Researcher: The target is a restriction endonuclease domain-containing protein from Cyanophyceae, perhaps one domain of it, and the binder is a nanobody. Both are numbered sequentially along the chains shown, so antibody numbering doesn't apply.
Target: MVLWPLKNCPEYWFKVLQTFGLEYPNYKMLAQAKSGNRYIVWYPDSLGIDVGQEVLIDFNDDSWRTIDNPRNGKKSDIAKVSKVN
Starting nanobody: QVQLQESGGGLVQAGGSLTLSCAVSGLTFSTYAMGWFRQAPGKEREFVAAIGRSGRRTYYTDSVKGRFTISRDNAKNTVFLQMNSLKPEDTAVYYCAAEEFGGPESIDNEEDYDYWGQGTQVTVSS

Predicted starting complex, target first:
Amino acid sequence: MVLWPLKNCPEYWFKVLQTFGLEYPNYKMLAQAKSGNRYIVWYPDSLGIDVGQEVLIDFNDDSWRTIDNPRNGKKSDIAKVSKVN
Amino acid sequence: QVQLQESGGGLVQAGGSLTLSCAVSGLTFSTYAMGWFRQAPGKEREFVAAIGRSGRRTYYTDSVKGRFTISRDNAKNTVFLQMNSLKPEDTAVYYCAAEEFGGPESIDNEEDYDYWGQGTQVTVSS
């Protein structure tokens, strides 16, 4: 019997509150979860996101993994996250 | 209204065991990492243990590794701390805390936790 591991990459919607463009080597955005909590997210690849849109962020267990822009299909890994209180 | 309510504290002899529980309401439990912190009299509050959203990853401060076990039941919105081989230096008020999307970079930093319980006293006598 082959047991398949459970997928641990759940996705959540985040609202883009602000973009800061490229601050080498990463782009930076301010994103808001449905809870109202805000996070600064650094990512290496251009996403073409606009303030006010939503993006999908997935997680590998507890780790922030990727950002997906559903408007244009662009994706990026996440390099760093900091919570903004 | 978010509430975190600890229970299970008390007085125990050295070498004994206690199980702490923390019942959580008013939030989407599955998006929160859960942590236990403790504060002994005259000391700063310190990280004890944490568990990721799914329960698959656990984190412990060195002084409790092998003696304490953190677990969670997402169906019951509850997190647990099983404390074995208790020592007088484990005497403290124990706090349950919740951190939305908490991960390894933030899980042991009390400043990143969104919600806190009121604490439960654990006293270990020699």
């Amino acid at each position: 019997m082959v047991l398949w591991p459970l997928k641990n990459c759940p996705e959540y919607w985040f609202k883009v509150l602000q973009t800061f463009g490229l601050e080498y080597p990463n782009y930076k955005m301010l994103a808001q979860a449905k809870s109202g909590n805000r996070y600064i997210v650094w990512y290496p690849d251009s996403l073409g996101i606009d303030v006010g849109q939503e993006v999908l962020i997935d997680f590998n267990d507890d780790s922030w993994r990727t950002i997906d822009n559903p408007r244009n299909g662009k994706k990026s890994d996440i390099a760093k996250v900091s919570k903004v209180n | 209204q978010v509430q975190l309510q600890e229970s299970g504290g008390g007085l125990v002899q050295a070498g004994g065991s206690l199980t702490l529980s923390c019942a959580v309401s008013g939030l989407t439990f599955s998006t929160y990492a859960m942590g236990w912190f403790r504060q002994a009299p005259g000391k700063e509050r310190e990280f004890v243990a944490a568990i990721g959203r799914s329960g698959r990853r656990t984190y412990y401060t060195d002084s409790v590794k092998g003696r304490f076990t953190i677990s969670r039941d997402n169906a019951k919105n509850t997190v647990f701390l099983q404390m074995n081989s208790l020592k007088p230096e484990d005497t403290a008020v124990y706090y349950c805390a919740a951190e939305e999307f908490g991960g390894p970079e933030s899980i042991d930093n009390e400043e990143d936790y969104d919600y806190w319980g009121q604490g439960t006293q654990v006293t270990v006598s020699s």
How does the starting design sit?

Modeller: Everything here, structures and changes in binding alike, is computed, not measured. In the model, CDR3 does most of the work. F101 lies against target Y12, F14, Y39, F59 and W64, while E100 hydrogen-bonds to S35, N37 and Y39. D114 bonds to N37 and forms a salt bridge with K83. CDR2 covers an acidic loop of the target, where R56 pairs with D61 and R53 sits over F59. CDR1 adds T31 against Y12. This design is the first reference.

Researcher: Start with R53→Y in CDR2. The arginine packs against F59, its side chain bonds to the backbone of D61, and its own backbone bonds to D62. Does a tyrosine serve there?

Modeller: This candidate is predicted to bind more weakly, so R53 stays. Y53 still packs on F59, adds D62, and keeps the backbone bond to D62. S54 also gains bonds to D62. However, the side-chain bond to D61 is gone, and D114 loses its bond to N37. That second loss, away from the replacement, may be part of the cost.

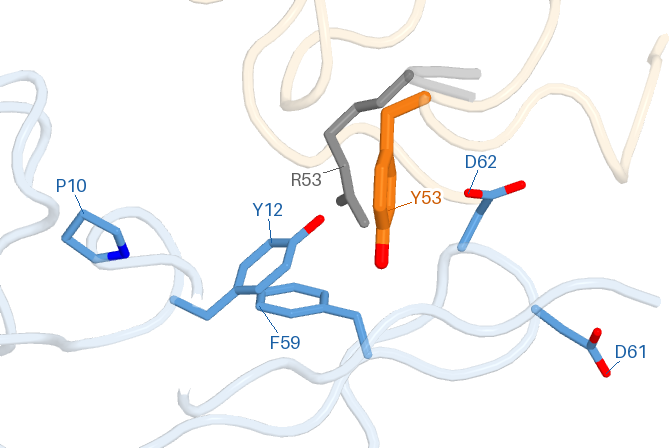
R53→Y, with the old side chain in gray, the new one in orange and target residues including F59, D61 and D62 in blue. The close-ups each come from a single predicted structure, whose polar contacts are dashed; the discussion ignores those that don't recur across predictions.

Researcher: Now D114→Y in CDR3. The aspartate bonds to N37 and pairs with the positive charge of K83. What does the replacement do?

Modeller: Predicted binding is greatly reduced, and the reference is unchanged. The model finds no placement it can trust, so new contacts can't be read. A likely reason is that tyrosine carries no negative charge to offer K83.

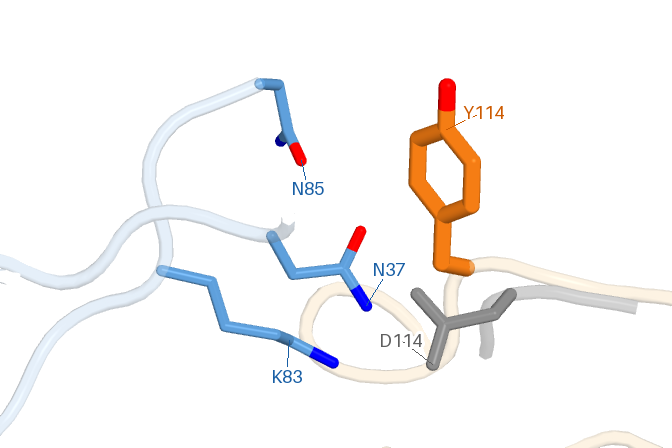
D114→Y, beside target residues N37, K83 and N85.

Researcher: Take G52→D in CDR2. The glycine only grazes D62. Is there room for a charged side chain?

Modeller: It is predicted to bind much more weakly, and G52 is kept. Again there is no reliable pose. The replacement brings a negative charge close to D61 and D62, which are negative too, so repulsion is a reasonable inference.

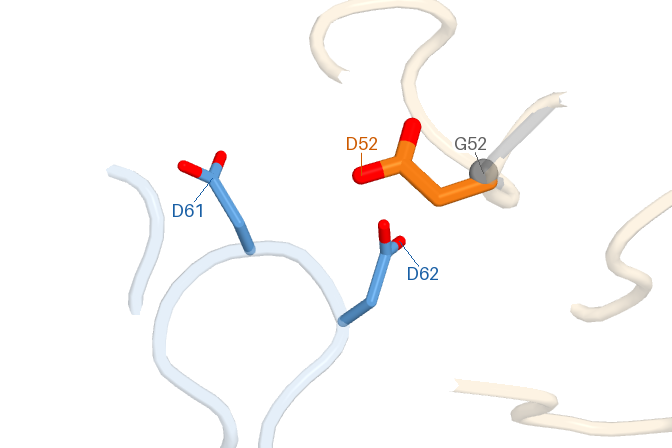
G52→D, laid onto the earlier design's pose, near target residues D61 and D62.

Researcher: The next candidate has two CDR3 replacements, E99→R and E111→S. E99 makes slight contact with K83, and E111 has no steady contact.

Modeller: The pair is predicted to bind more weakly and is dropped. R99 touches nothing steadily, and S111 only brushes K83 and N85. R53 and S54 gain contacts with D61, but E100 loses its bonds to Y39, and F101 loses its backbone bond to W64. Putting a positive arginine near the positive K83 may contribute, though the two replacements can't be separated.

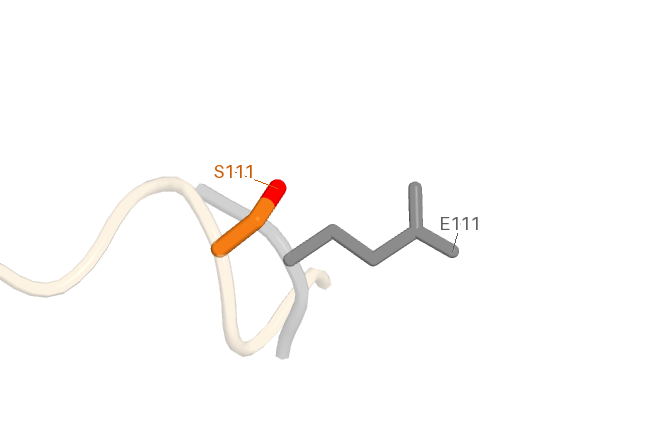
E111→S, with no target residue close enough to be drawn.

Researcher: Back to position 53, this time R53→S. It removes the same arginine contacts, to F59, D61 and D62, and leaves a much smaller side chain.

Modeller: Here predicted binding is improved, and S53 goes into the reference. The contacts don't explain why. S53 merely grazes F59 and D62, and E100 loses its side-chain bond to Y39. The one listed gain is R57 packing on D62. So the arginine's contacts, numerous as they are, don't seem to be essential.

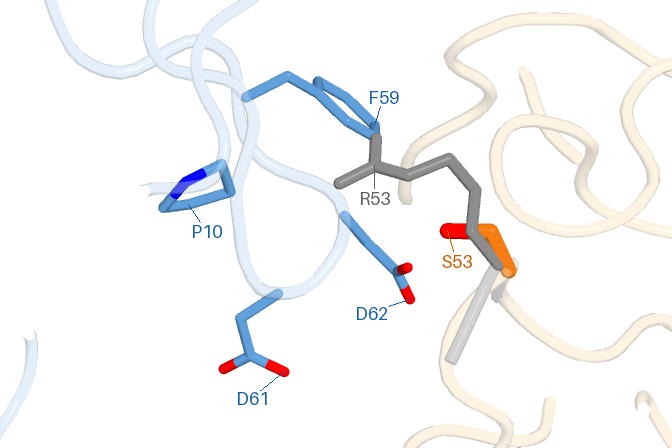
R53→S, near target residues F59, D61 and D62.

Researcher: Two CDR3 replacements together: E99→N and G103→P. E99 lightly touches K83, and G103 lightly touches D62.

Modeller: Together they are predicted to bind more tightly, and both are carried forward. N99 now hydrogen-bonds to K83, and P103 makes light contact with D62 and W64. In CDR2, S53 and S54 gain bonds to D62, while R57 and Y59 lose contacts with it. Asparagine's polar side chain suits a bond to lysine, but proline's share of the gain is unknown.

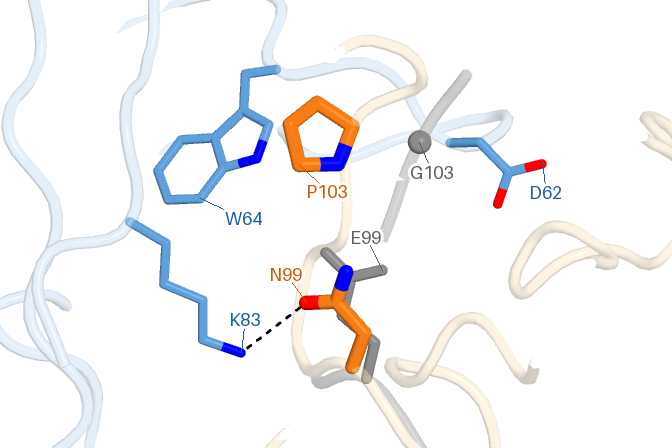
E99→N and G103→P, near target residues D62, W64 and K83.

Researcher: Next, S53→P with D114→G. S53 now bonds to D62 through both backbone and side chain, and D114 still holds N37 and K83.

Modeller: The reference survives, since this candidate is predicted to bind more weakly. P53 packs on D62 without the bonds, and G114 barely reaches K83. E100 also loses its backbone bond to K83. New contacts from R56 and R57 to D62, and from P103 to Y39, don't make up for this. The lost charge at 114 is a plausible cause, but the proline may matter as well.

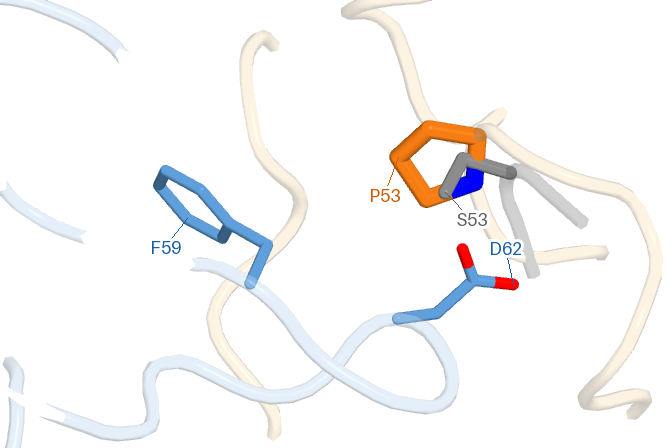
S53→P, near target residues F59 and D62.

Researcher: What about R57→L with F101→Y? R57 sits lightly against D61, D62 and S63. F101 fills the pocket of Y12, F14, A33, Y39, F59 and W64, and its backbone bonds to W64.

Modeller: Predicted binding is sharply reduced, and neither replacement is kept. No dependable pose comes out, so the new contacts are unknown. Leucine gives up a positive charge beside two aspartates, which could hurt. The tyrosine could be equally to blame, and nothing here separates them.

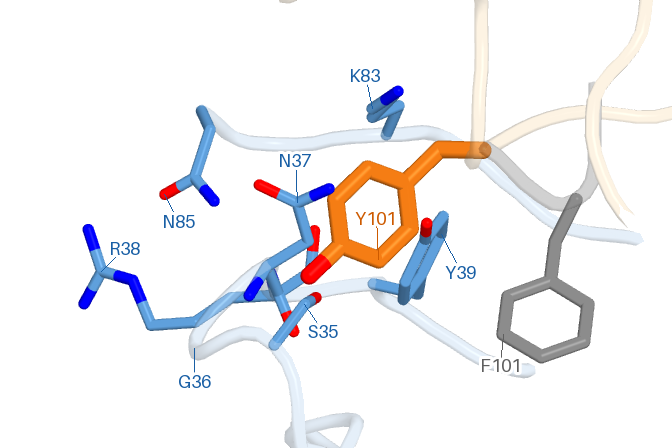
F101→Y, laid onto the earlier design's pose, with target residues including S35, N37, Y39 and K83.

Researcher: Then S54→N and D112→Y. S54 bonds to D62 through backbone and side chain. D112 packs on K83 and bonds to it through its backbone.

Modeller: This pair is predicted to bind more tightly, and it becomes the reference. N54 bonds to N60, packs on D61 and makes a backbone bond there. Y112 keeps its backbone bond to K83 and packs on both K83 and N85. S53 swings from D62 to D61, making several bonds, while R56 loses its salt bridge with D61. The larger side chains probably help by reaching N60 and N85, though credit can't be divided between them.

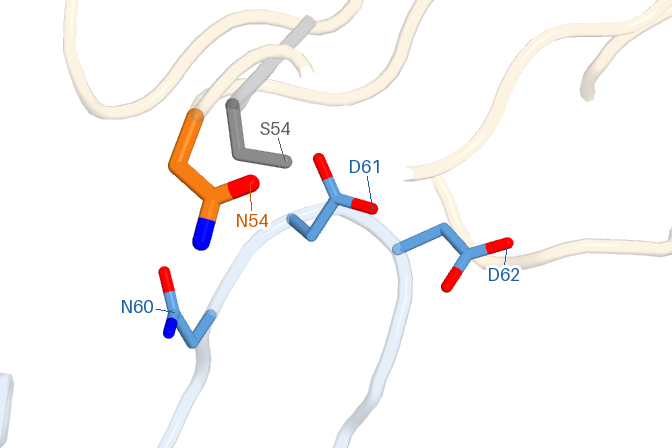
S54→N, near target residues N60, D61 and D62.

Researcher: Now N99→P alone. The asparagine's side chain bonds to K83.

Modeller: Predicted binding is much reduced, so N99 remains. P99 has no steady contact with the target, and its side chain has no polar group to bond to K83, which is the likeliest reason. There are wider shifts too. T31 leaves Y12, S53 trades backbone bonds to D61 for bonds to D62, and E100 regains a bond to Y39.

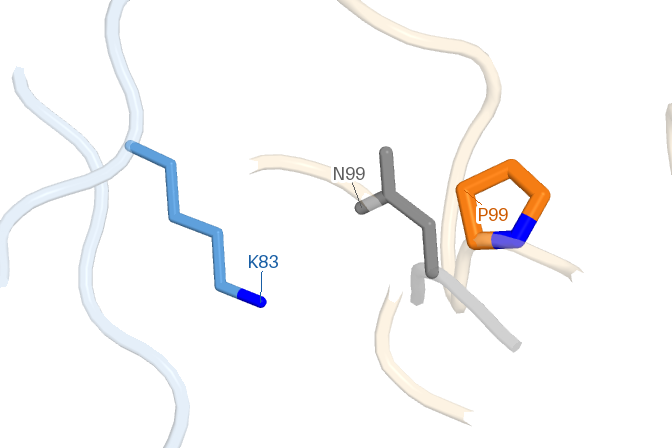
N99→P, near target residue K83.

Researcher: Consider P104→F, another single replacement in CDR3. The proline packs on D62.

Modeller: It is predicted to bind more weakly, and P104 stays. F104 touches D62 only through a backbone-to-backbone bond. S53 gives up its bonds to D61 for bonds to D62, and N54 gains a side-chain bond to D61. The contacts don't settle the cause, although the disturbance at S53 may be part of it.

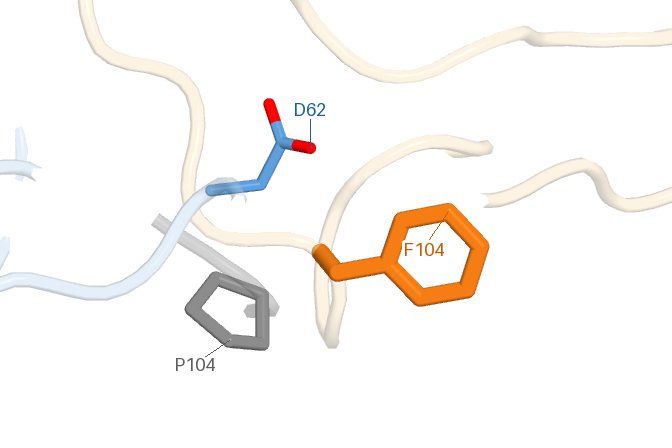
P104→F, near target residue D62.

Researcher: Another pair: F101→V and D114→E. F101 still fills the aromatic pocket, and D114 still bonds to N37 and pairs with K83. Valine stays greasy and glutamate stays negative.

Modeller: Even so, the candidate is predicted to bind far more weakly, and the reference holds. There is no trustworthy pose to read. Valine is smaller and not aromatic, so it probably fills the pocket less well. The longer glutamate may also do harm, and the pair leaves that open.

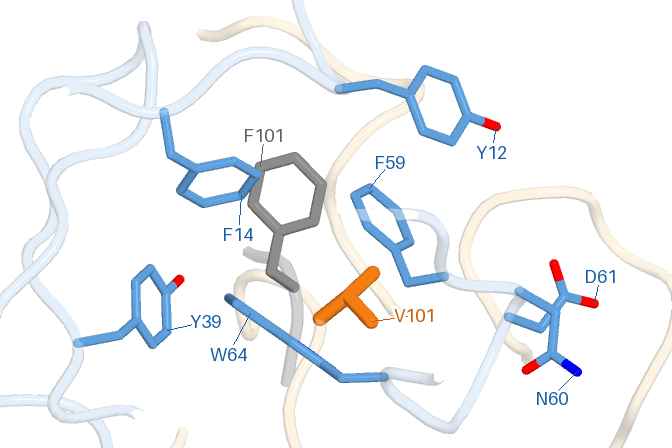
F101→V, near target residues including Y12, F14, Y39, F59 and W64.

Researcher: R57→Y with E100→W? R57 packs on D62 and has a backbone bond to D61. E100's side chain bonds to S35 and N37, and its backbone to Y39 and K83.

Modeller: A large loss of binding is predicted, and both original residues stay. Once more the pose can't be trusted. Tryptophan lacks the acidic group that E100 offers S35 and N37, a likely cost, but the change at R57 can't be excluded.

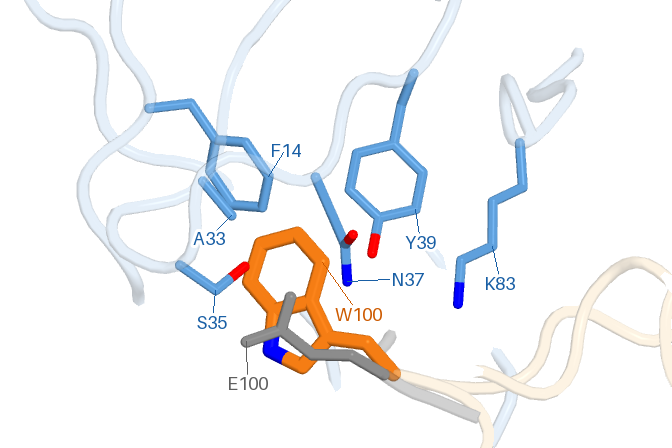
E100→W, laid onto the earlier design's pose, near target residues including S35, N37, Y39 and K83.

Researcher: Try N99→E with Y112→W. N99 bonds to K83. Y112 packs on K83 and N85, with a backbone bond to K83. Glutamate would at least be opposite in charge to the lysine.

Modeller: The candidate is predicted to bind much more weakly, and it goes no further. Despite its charge, E99 makes no steady contact. W112 keeps the backbone bond and packs on S82 and K83, but not N85. R56 recovers its salt bridge with D61, and T31 packs on E11, while S53 loses its bonds to D61. The missing polar contact between residue 99 and K83 is a plausible reason, with the tryptophan's effect unresolved.

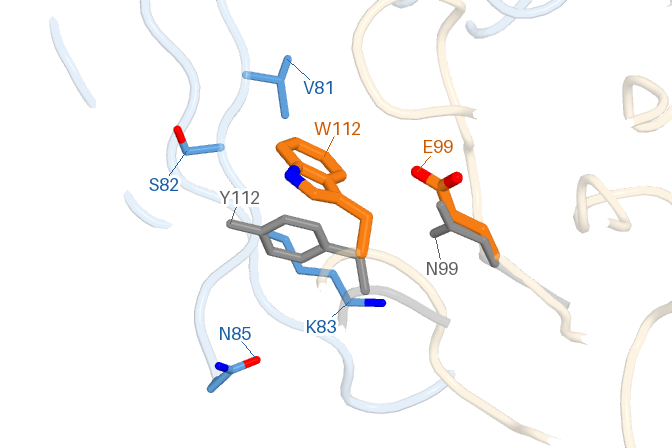
N99→E and Y112→W, near target residues V81, S82, K83 and N85.

Researcher: Now two large aromatics, G52→Y and P103→W. G52 grazes D61, and P103 packs on V81.

Modeller: Predicted binding falls a long way, and the reference is retained. Yet contacts are added: Y52 packs on D62, W103 on W64 and V81, E100 reaches N37 and Y39, and D114 packs on K83. Against that, S53 again loses its bonds to D61. Perhaps the added bulk forces that shift, but the contacts alone don't account for so large a drop.

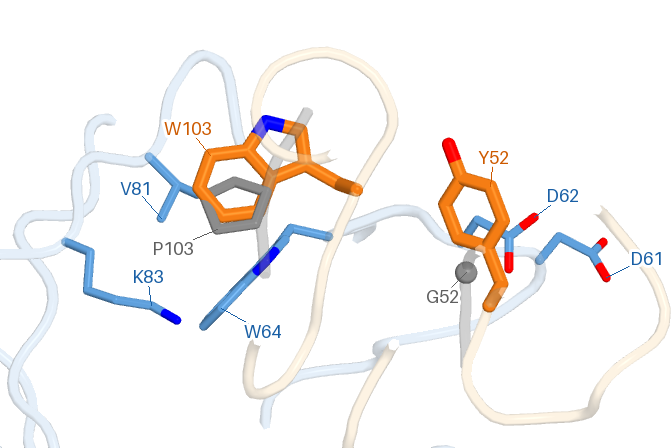
G52→Y and P103→W, near target residues D61, D62, W64, V81 and K83.

Researcher: And G55→D in CDR2? The glycine's backbone bonds to D61.

Modeller: It is predicted to bind more weakly, so G55 is kept. D55 has no steady contact. S53 moves its bonds from D61 to D62, and R56 packs on D61. Like charges, D55 against D61, probably repel.

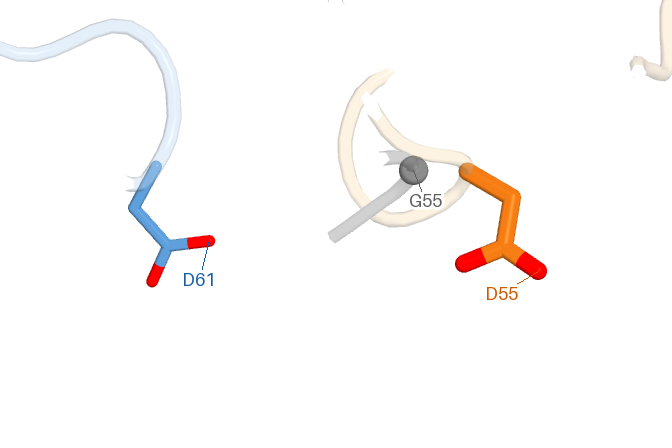
G55→D, near target residue D61.

Researcher: Which design stands as the overall best?

Modeller: The reference with S53, N54, N99, P103 and Y112. It is predicted to bind far more tightly than the starting design, with a confident interface.
Final nanobody: QVQLQESGGGLVQAGGSLTLSCAVSGLTFSTYAMGWFRQAPGKEREFVAAIGSNGRRTYYTDSVKGRFTISRDNAKNTVFLQMNSLKPEDTAVYYCAANEFGPPESIDNEEYYDYWGQGTQVTVSS

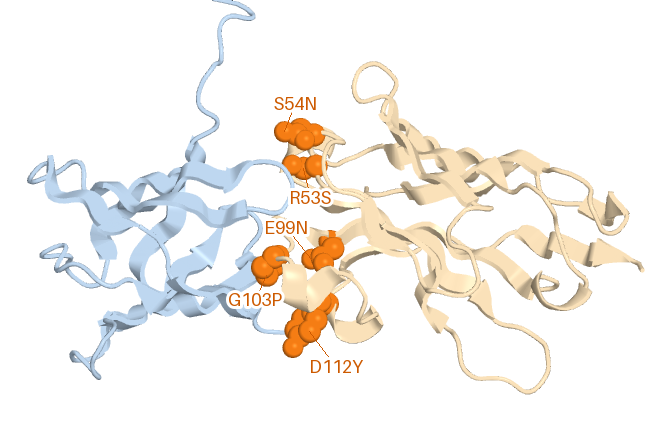
The whole final complex, with the target in pale blue, the binder in pale orange and the side chains that differ from the start as orange spheres.

Researcher: So what does this target want from a binder?

Modeller: At the center, the predictions favor an aromatic, nonpolar side chain at 101 for the pocket formed by Y12, F14, A33, Y39, F59 and W64. Both tyrosine and valine fared far worse there, though each came with another replacement. Beside it, they favor acids: E100 for S35 and N37, and D114 for N37 and K83. Tyrosine alone at 114 was very costly. Glycine and glutamate also lost there, but in pairs.

K83 also favors a polar, uncharged partner at 99. Asparagine bonds to it, whereas proline alone was much worse, and arginine and glutamate failed in pairs. At 112, tyrosine is favored for packing on K83 and N85, again on paired evidence.

Facing D61 and D62, the predictions favor a small, polar S53 over arginine or tyrosine, with N54 beside it. Glycine is favored at 52 and 55, where added aspartate hurt. Keeping R57 looks prudent, but its replacements were never tested alone. Proline is favored over phenylalanine at 104, and probably over tryptophan at 103.

What to avoid, then, is negative charge added near the aspartates, positive charge near K83, and bulk that disturbs the S53 bonds to D61. Several weaker candidates lost some or all of those bonds. More contacts did not reliably mean tighter predicted binding.